The target is a transcriptional regulator from Gammaproteobacteria.

Target sequence: MLNDLALRPRAATGKSLPGALFTRSQQRVLGILFGQPKRSFHVSEIIEAANIGRGAVSRELLRLERSRLATVTRQGKRKLYRANVKSAVFPELCSLVRKTIVFDHPIREALKPVADKIDLAFIYGSVATGRDTATSDIDLLAVSDHLHTFEMNALFFSVMHELGRQIEVHHYTRQEFRLHNRPADCFIRRVLAGPAIFLVGSRETAIEICRT

Starting binder sequence: MKENEFVIVYDYNGREQRIKLSGLKKLSYYRDDDGEQIARLQFEDGATDVLYDQAKKVIKAFKKYRKAEKKKEQ

Structure prediction before any mutation:
Amino acid sequence: MLNDLALRPRAATGKSLPGALFTRSQQRVLGILFGQPKRSFHVSEIIEAANIGRGAVSRELLRLERSRLATVTRQGKRKLYRANVKSAVFPELCSLVRKTIVFDHPIREALKPVADKIDLAFIYGSVATGRDTATSDIDLLAVSDHLHTFEMNALFFSVMHELGRQIEVHHYTRQEFRLHNRPADCFIRRVLAGPAIFLVGSRETAIEICRT
Amino acid sequence: MKENEFVIVYDYNGREQRIKLSGLKKLSYYRDDDGEQIARLQFEDGATDVLYDQAKKVIKAFKKYRKAEKKKEQ
């Protein structure tokens, strides 16, 4: 992955697909386990990544273990949890989690082959704030001097097909990105002041591009 | 040569369309009222809607076109 286990800053609301299907605690724990179904996690890793109460994590892990949606193994006294590949619904749950909770995973995968040609890429807007609906577009800003705008759009075409959602790509060259940070054009400043899911680069990268 | 300038596809309605590759500005996605997944090929002065397989054909042709354009710039 281009980045770590980062999940959306907050669990999605009931108007969104994940909010309609899963509780906040379920979204966090399922996203970790079924977003990386080949990986085993210590309970402490899950608690840290889920960023919810320890009790809530424990309750969800117990439910998943009892239903055989997750397996547990032991290394000494420590438990390792993993998505259960033998569950009757494993492929469907992975697909559902991928399309709703960790929709950024297929986006990151699409960026991987061209990441060295992209200076900055991040998701912003309602999806990043957690205020999206099931029909909300995914707003994505990308900075690249090397890729044509149509190429940027084409990069995500299979992802849009997989997710059943439009990814609205706002492509800038480095110079264009700096110009849109001027006082008369506050768009970039407003976007960077709010929540964002960084896919390539960071908030510091964005600041550096604007200083030159 | 001519392959690098355009590609022939069938649009959403089954009509043959000649897509000028240099005119492509944006590719977007939507679902129609029946749930069909549609790719919209956008130009400065219009758009052509195609199905998934035809969009992939355009994307492949555009990659070839871009390689040829980069060689001319050198």

Every structure and binding effect described here is inferred by computation, not observed in an experiment.

## Step 1: Positions 27, 41 and 59

The starting binder, the first template, receives p.Leu27Glu + p.Leu41Tyr + p.Ile59Val. Its Leu27 lies in strand 3 against target Phe150, Ala154 and Phe157. Leu41 in strand 4 touches Phe150, and Ile59 in the helix touches Ala154 and Phe157.

The variant shows a large loss of predicted affinity and has no reliable pose. Burying a charged glutamate against this nonpolar patch is a plausible cause.

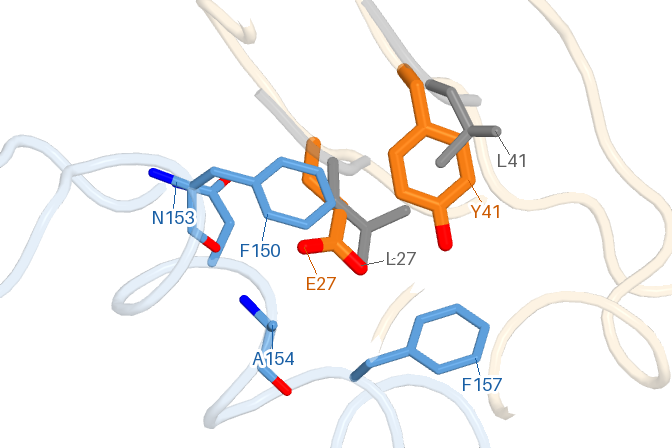
Binder p.Leu27Glu + p.Leu41Tyr, overlaid on the template's pose near target Phe150, Asn153, Ala154 and Phe157, with old side chains gray, new ones orange and target residues blue. Each close-up shows one of several predicted models, with close polar atoms joined by dashes; some don't hold up in repeat predictions, and the text doesn't count them.

## Step 2: Positions 37, 39 and 66

In p.Gln37Met + p.Ala39Ser + p.Arg66Tyr, Gln37 starts out hydrogen-bonded to target His161, Ala39 rests on Phe157, and Arg66 forms a salt bridge with Glu151.

Grafting these onto the template loosens its predicted grip. Met37 and Tyr66 still pack but forfeit those polar bonds, and Ser39 only grazes Phe157. Any of these losses could contribute.

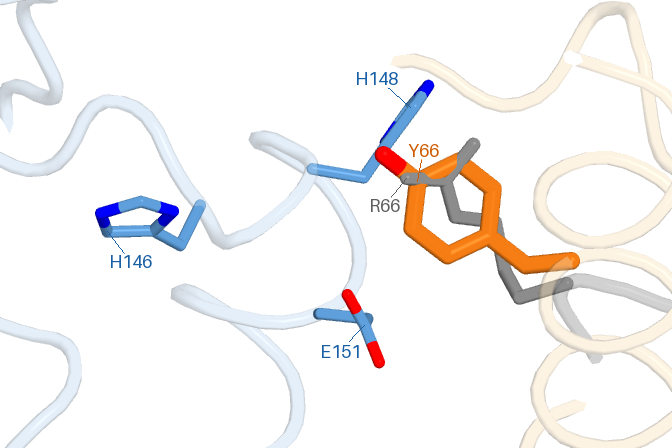
Binder p.Arg66Tyr beside target His146, His148 and Glu151.

## Step 3: Positions 12, 27 and 29

Next comes p.Tyr12Lys + p.Leu27Ile + p.Tyr29Ile. Loop residue Tyr12 makes no lasting contact, Leu27 covers the target's nonpolar patch, and Tyr29 lies along target Met160, Gly164 and Arg165, its backbone bonded to Gln166.

The modelled hold is tighter, and this variant becomes the template. Ile27 adds packing and a backbone hydrogen bond to Asn153. Ile29 keeps the Gln166 bond and settles on Met160 and His161. Isoleucine's β-branched side chain favors strand geometry, which may explain a gain despite the loss of Arg66's salt bridge.

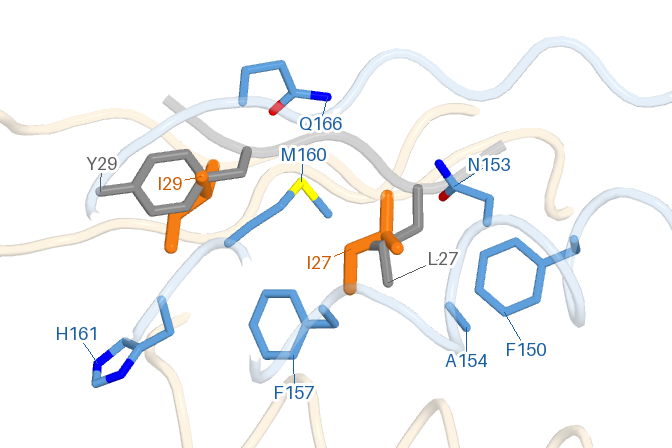
Binder p.Leu27Ile + p.Tyr29Ile among target Phe150, Asn153, Phe157, Met160, His161 and Gln166.

## Step 4: Positions 27, 28 and 65

The changes are p.Ile27Pro + p.Ser28Gly + p.Tyr65Trp. Ile27 both packs on and bonds to the target, Ser28 skims target Phe157 and Gln166, and Tyr65 has no steady partner.

Predicted affinity falls sharply. Pro27 keeps the packing but, lacking an amide hydrogen, loses the Asn153 bond. Proline followed by flexible glycine probably also destabilizes the strand.

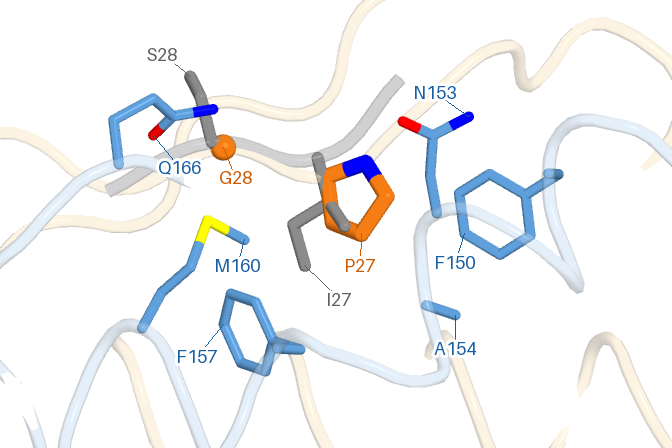
Binder p.Ile27Pro + p.Ser28Gly near target Phe150, Asn153, Phe157 and Gln166.

## Step 5: Positions 24, 31 and 62

Before p.Leu24Arg + p.Arg31Tyr + p.Phe62Leu, loop residue Leu24 touches target Phe150, Arg31 brushes Gly164, and helix residue Phe62 spans His148, Phe150 and Glu151.

Adding these changes greatly loosens the predicted grip, leaving no dependable pose. A new charge and a smaller side chain may together spoil the cover over Phe150.

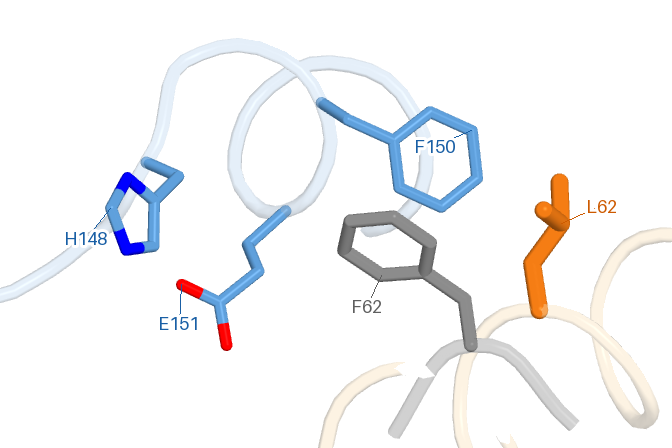
Binder p.Phe62Leu beside target His148, Phe150 and Glu151.

## Step 6: Positions 27, 55 and 59

The set p.Ile27Asp + p.Ala55Ile + p.Ile59Met alters residues that all pack on target Phe157.

The computed hold is much looser, and the binder cannot be placed with confidence. As in step 1, an acid at 27 would face a nonpolar surface. The bulkier Ile55 may also cause crowding.

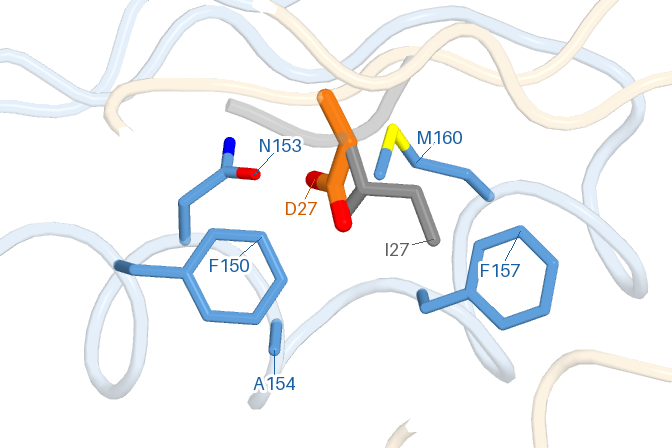
Binder p.Ile27Asp, overlaid on the template's pose near target Phe150, Ala154 and Phe157.

## Step 7: Positions 6, 25 and 37

In p.Phe6Ser + p.Lys25Arg + p.Gln37Leu, Phe6 has no steady target contact, Lys25 grazes target Phe150, and Gln37 packs on His161 and bonds to its backbone.

The variant gains predicted affinity and becomes the template. The backbone of Arg25 hydrogen-bonds to Asn153 and to the backbone of Phe150, while Ile27 gives up its Asn153 bond. Leu37 stays on His161, and Ile29 and Ile59 now reach Phe157 and Phe150, respectively. The strand appears better seated, though no single change can be credited.

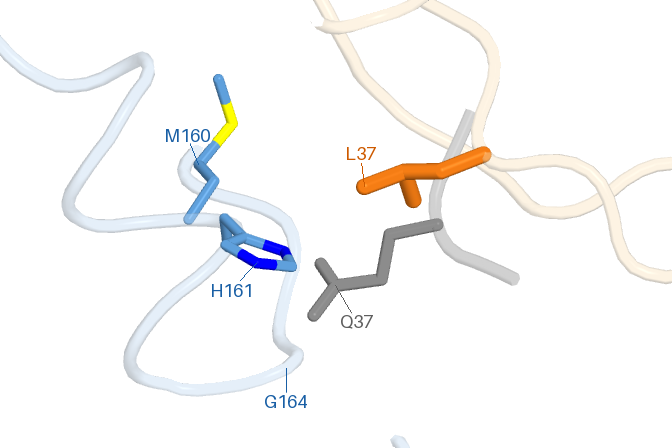
Binder p.Gln37Leu beside target Met160, His161 and Gly164.

## Step 8: Positions 29, 39 and 59

The changes p.Ile29Tyr + p.Ala39Ser + p.Ile59Arg again replace residues that all touch target Phe157.

On the template, they weaken the predicted grip severely, and no credible pose emerges. Tyr29 and Ser39 each appeared earlier in posed complexes, so suspicion falls on Arg59, which brings charge into the nonpolar center.

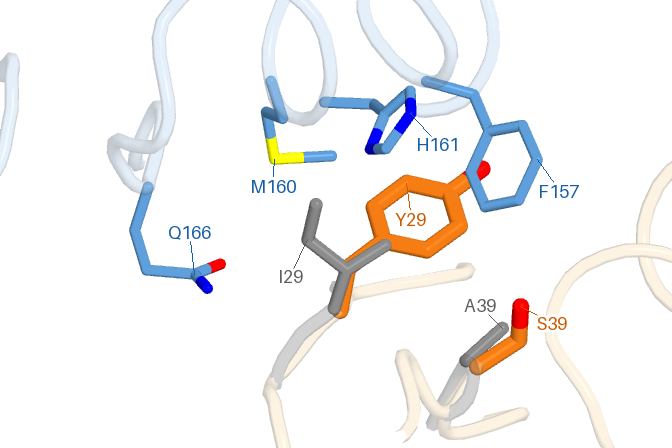
Binder p.Ile29Tyr + p.Ala39Ser, overlaid on the template's pose near target Phe157, Met160, His161 and Gln166.

## Step 9: Positions 24, 26 and 39

Before p.Leu24Phe + p.Lys26Leu + p.Ala39Val, Leu24 rests on target Phe150, Lys26 lies against Asn153 and pairs with Glu168, and Ala39 meets Phe157.

The modelled hold is far looser. Each replacement still packs, but Leu26 cannot form the salt bridge, and Ile29 slips off Phe157 and His161. The missing charge pair and extra bulk are both likely costs.

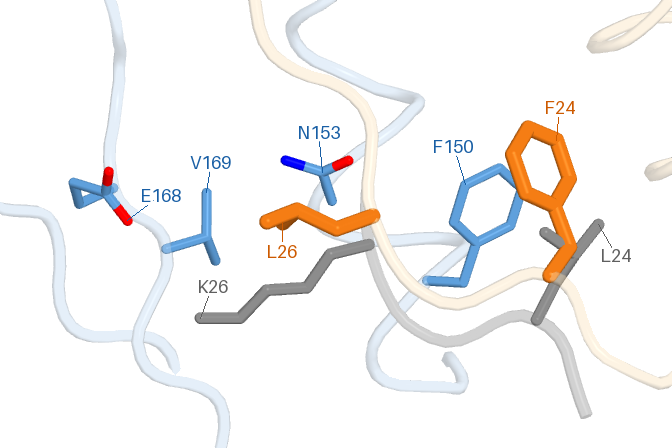
Binder p.Lys26Leu + p.Leu24Phe near target Phe150, Asn153, Glu168 and Val169.

## Step 10: Positions 24, 25 and 62

In p.Leu24Gln + p.Arg25His + p.Phe62Ile, all the outgoing residues engage target Phe150, Arg25 through its backbone.

A large loss of affinity is predicted. Gln24 leaves the target, His25 packs without the backbone bonds, and Ile62 keeps Phe150 but misses His148 and Glu151. This end of the interface seems to lose its anchoring.

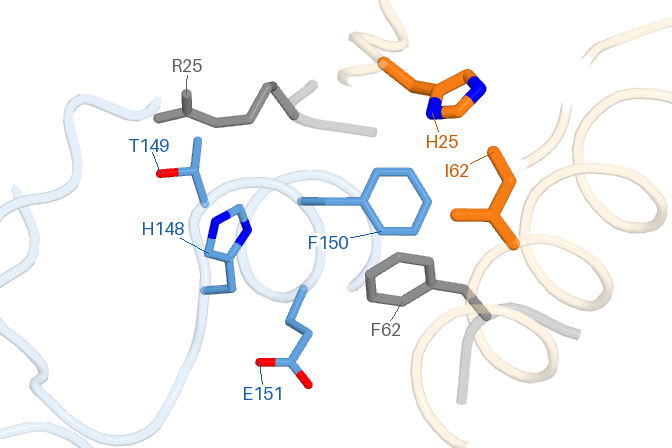
Binder p.Phe62Ile + p.Arg25His beside target His148, Thr149, Phe150 and Glu151.

## Step 11: Positions 25, 29 and 37

The set p.Arg25Asn + p.Ile29His + p.Leu37Thr replaces Arg25, bonded to target Phe150 and Asn153, along with Ile29 and Leu37, which both lie on His161.

Grafting it onto the template greatly loosens the expected grip. Asn25 makes only glancing contact, and His29 loses Phe157, though it and Thr37 still touch His161. Lost backbone bonds and more polar packing probably add up.

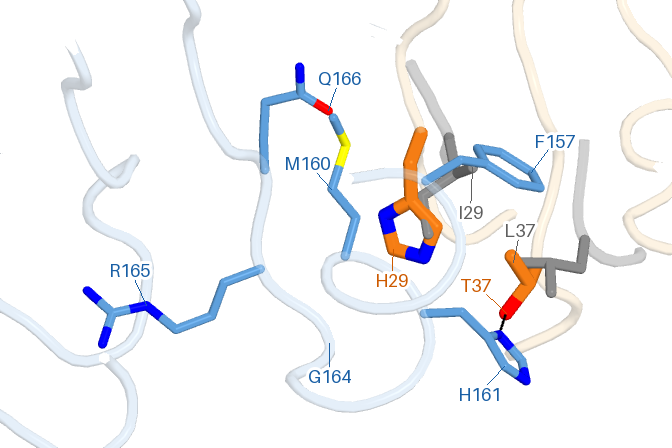
Binder p.Ile29His + p.Leu37Thr near target Phe157, Met160, His161 and Gln166.

## Step 12: Positions 24, 27 and 28

Before p.Leu24Trp + p.Ile27Leu + p.Ser28Tyr, Leu24 touches target Phe150, Ile27 covers Phe150, Asn153, Ala154 and Phe157, and Ser28 skims Met160 and Gln166.

The predicted hold is much looser. Leu27 bonds to Asn153 through its backbone but packs only on Phe157. Leucine covered more in the starting binder, so bulky Trp24 or Tyr28 may be displacing the strand.

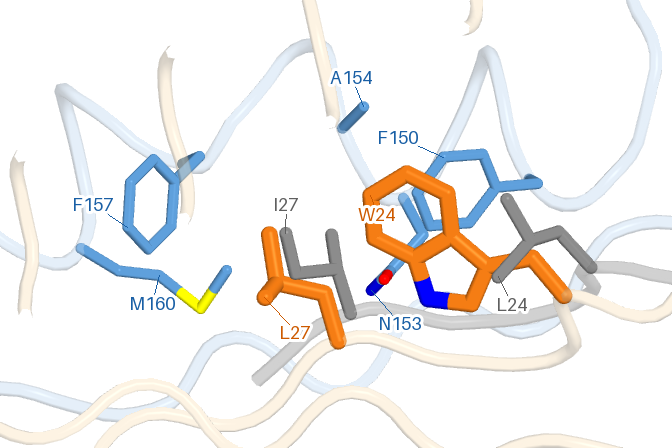
Binder p.Ile27Leu + p.Leu24Trp near target Phe150, Asn153, Ala154 and Phe157.

## Step 13: Positions 26, 39 and 41

In p.Lys26Asn + p.Ala39Leu + p.Leu41Val, the original residues meet target Glu168, Phe157 and Phe150, respectively.

Predicted affinity drops steeply. The salt bridge disappears, the shorter Val41 no longer reaches the target, and Leu39, despite its size, hardly meets Phe157. A larger side chain evidently need not pack better.

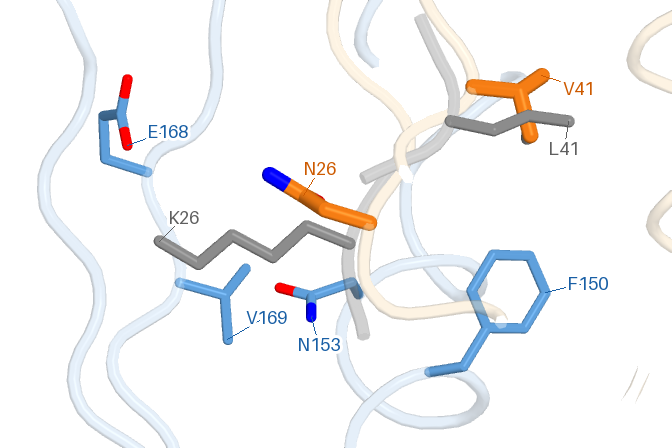
Binder p.Lys26Asn + p.Leu41Val near target Phe150, Asn153, Glu168 and Val169.

## Step 14: Positions 26, 39 and 52

Next is p.Lys26Glu + p.Ala39Gly + p.Tyr52Phe. Lys26 pairs with target Glu168, Ala39 touches Phe157, and helix residue Tyr52 lies across Phe157 and His161.

These changes loosen the computed grip drastically, with no trustworthy pose. Glu26 would be expected to repel Glu168, and Gly39 offers no side chain to Phe157.

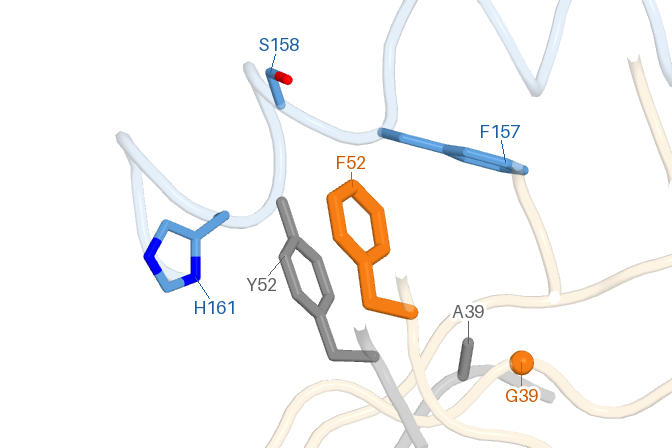
Binder p.Tyr52Phe + p.Ala39Gly beside target Phe157, Ser158 and His161.

## Step 15: Positions 28, 29 and 56

Before p.Ser28Gln + p.Ile29Ser + p.Lys56Ile, Ser28 and Lys56 merely brush the target, while Ile29 packs on target Phe157, Met160 and His161.

The modelled hold is looser. Ser29 retains Phe157 and the backbone bond to Gln166 but loses Met160 and His161. New packing of Ile56 on Phe157 apparently does not compensate.

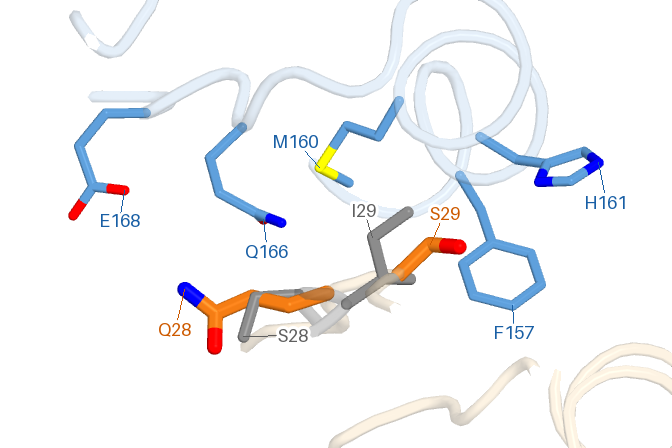
Binder p.Ile29Ser + p.Ser28Gln near target Phe157, Met160, His161, Gln166 and Glu168.

## Step 16: Positions 24, 29 and 41

In p.Leu24Gln + p.Ile29Val + p.Leu41Lys, both leucines originally lie on target Phe150, and Ile29 on Phe157, Met160 and His161.

The variant suffers a large predicted loss of affinity and finds no reliable pose. Even serine at 29 allowed a pose, so the polar replacements around Phe150 are likelier causes than valine.

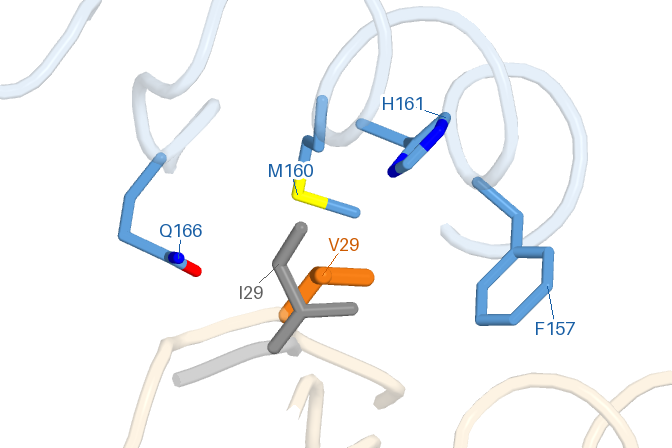
Binder p.Ile29Val beside target Phe157, Met160, His161 and Gln166.

## Step 17: Positions 29, 62 and 70

The changes are p.Ile29Ser + p.Phe62Asn + p.Lys70Gln. Ile29 packs around target Met160, Phe62 spans His148, Phe150 and Glu151, and Lys70 grazes His146.

Grafting them onto the template loosens its predicted grip. Ser29 keeps just its backbone bond, and Asn62 touches only Phe150, so reduced packing is the likely cause. The contacts do not explain why this loss is milder than with the other changes at 62.

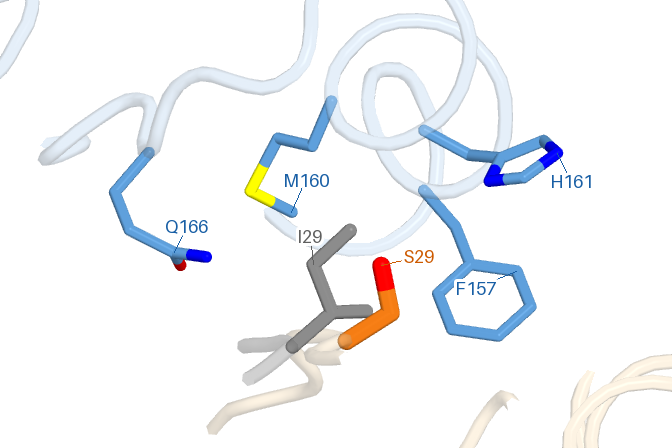
Binder p.Ile29Ser beside target Phe157, Met160, His161 and Gln166.

## The resulting design

The best design is the template from step 7, carrying p.Phe6Ser + p.Tyr12Lys + p.Lys25Arg + p.Leu27Ile + p.Tyr29Ile + p.Gln37Leu. It is predicted to bind better than the starting binder, with a confidently modelled interface.

Final binder sequence: MKENESVIVYDKNGREQRIKLSGLRKISIYRDDDGELIARLQFEDGATDVLYDQAKKVIKAFKKYRKAEKKKEQ

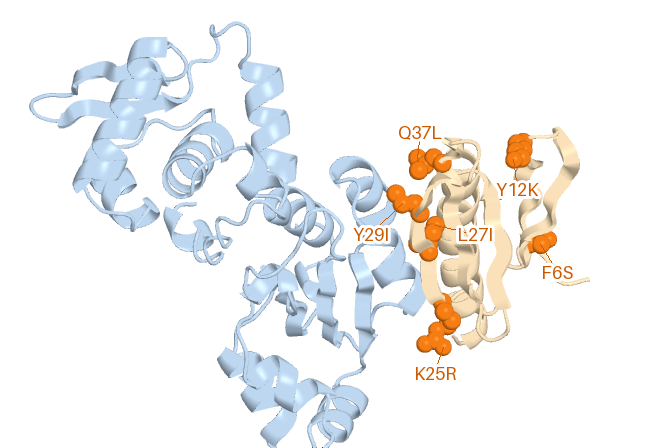
The whole final complex, with the target pale blue, the binder pale orange and side chains that differ from the start as orange spheres.

## What the target wants

Changes always came in groups, so preferences at single positions are inferences. The predictions favor close nonpolar cover of target Phe150, Ala154, Phe157, Met160 and His161. On the binder, isoleucines at 27, 29 and 59 form the center. Leu24, Leu41 and Phe62 surround target Phe150, Leu37 and Tyr52 cover His161, and small alanines at 39 and 55 fit against Phe157.

Around this patch, the predictions favor an intact strand 3, with backbone hydrogen bonds from binder Arg25 to target Phe150 and Asn153, and from Ile29 to Gln166. They also favor a positive side chain at 26 opposite target Glu168.

They argue against charge at binder positions 24, 27, 41 and 59, proline and glycine in strand 3, extra bulk at 24 and 39, and smaller side chains at 29 and 62.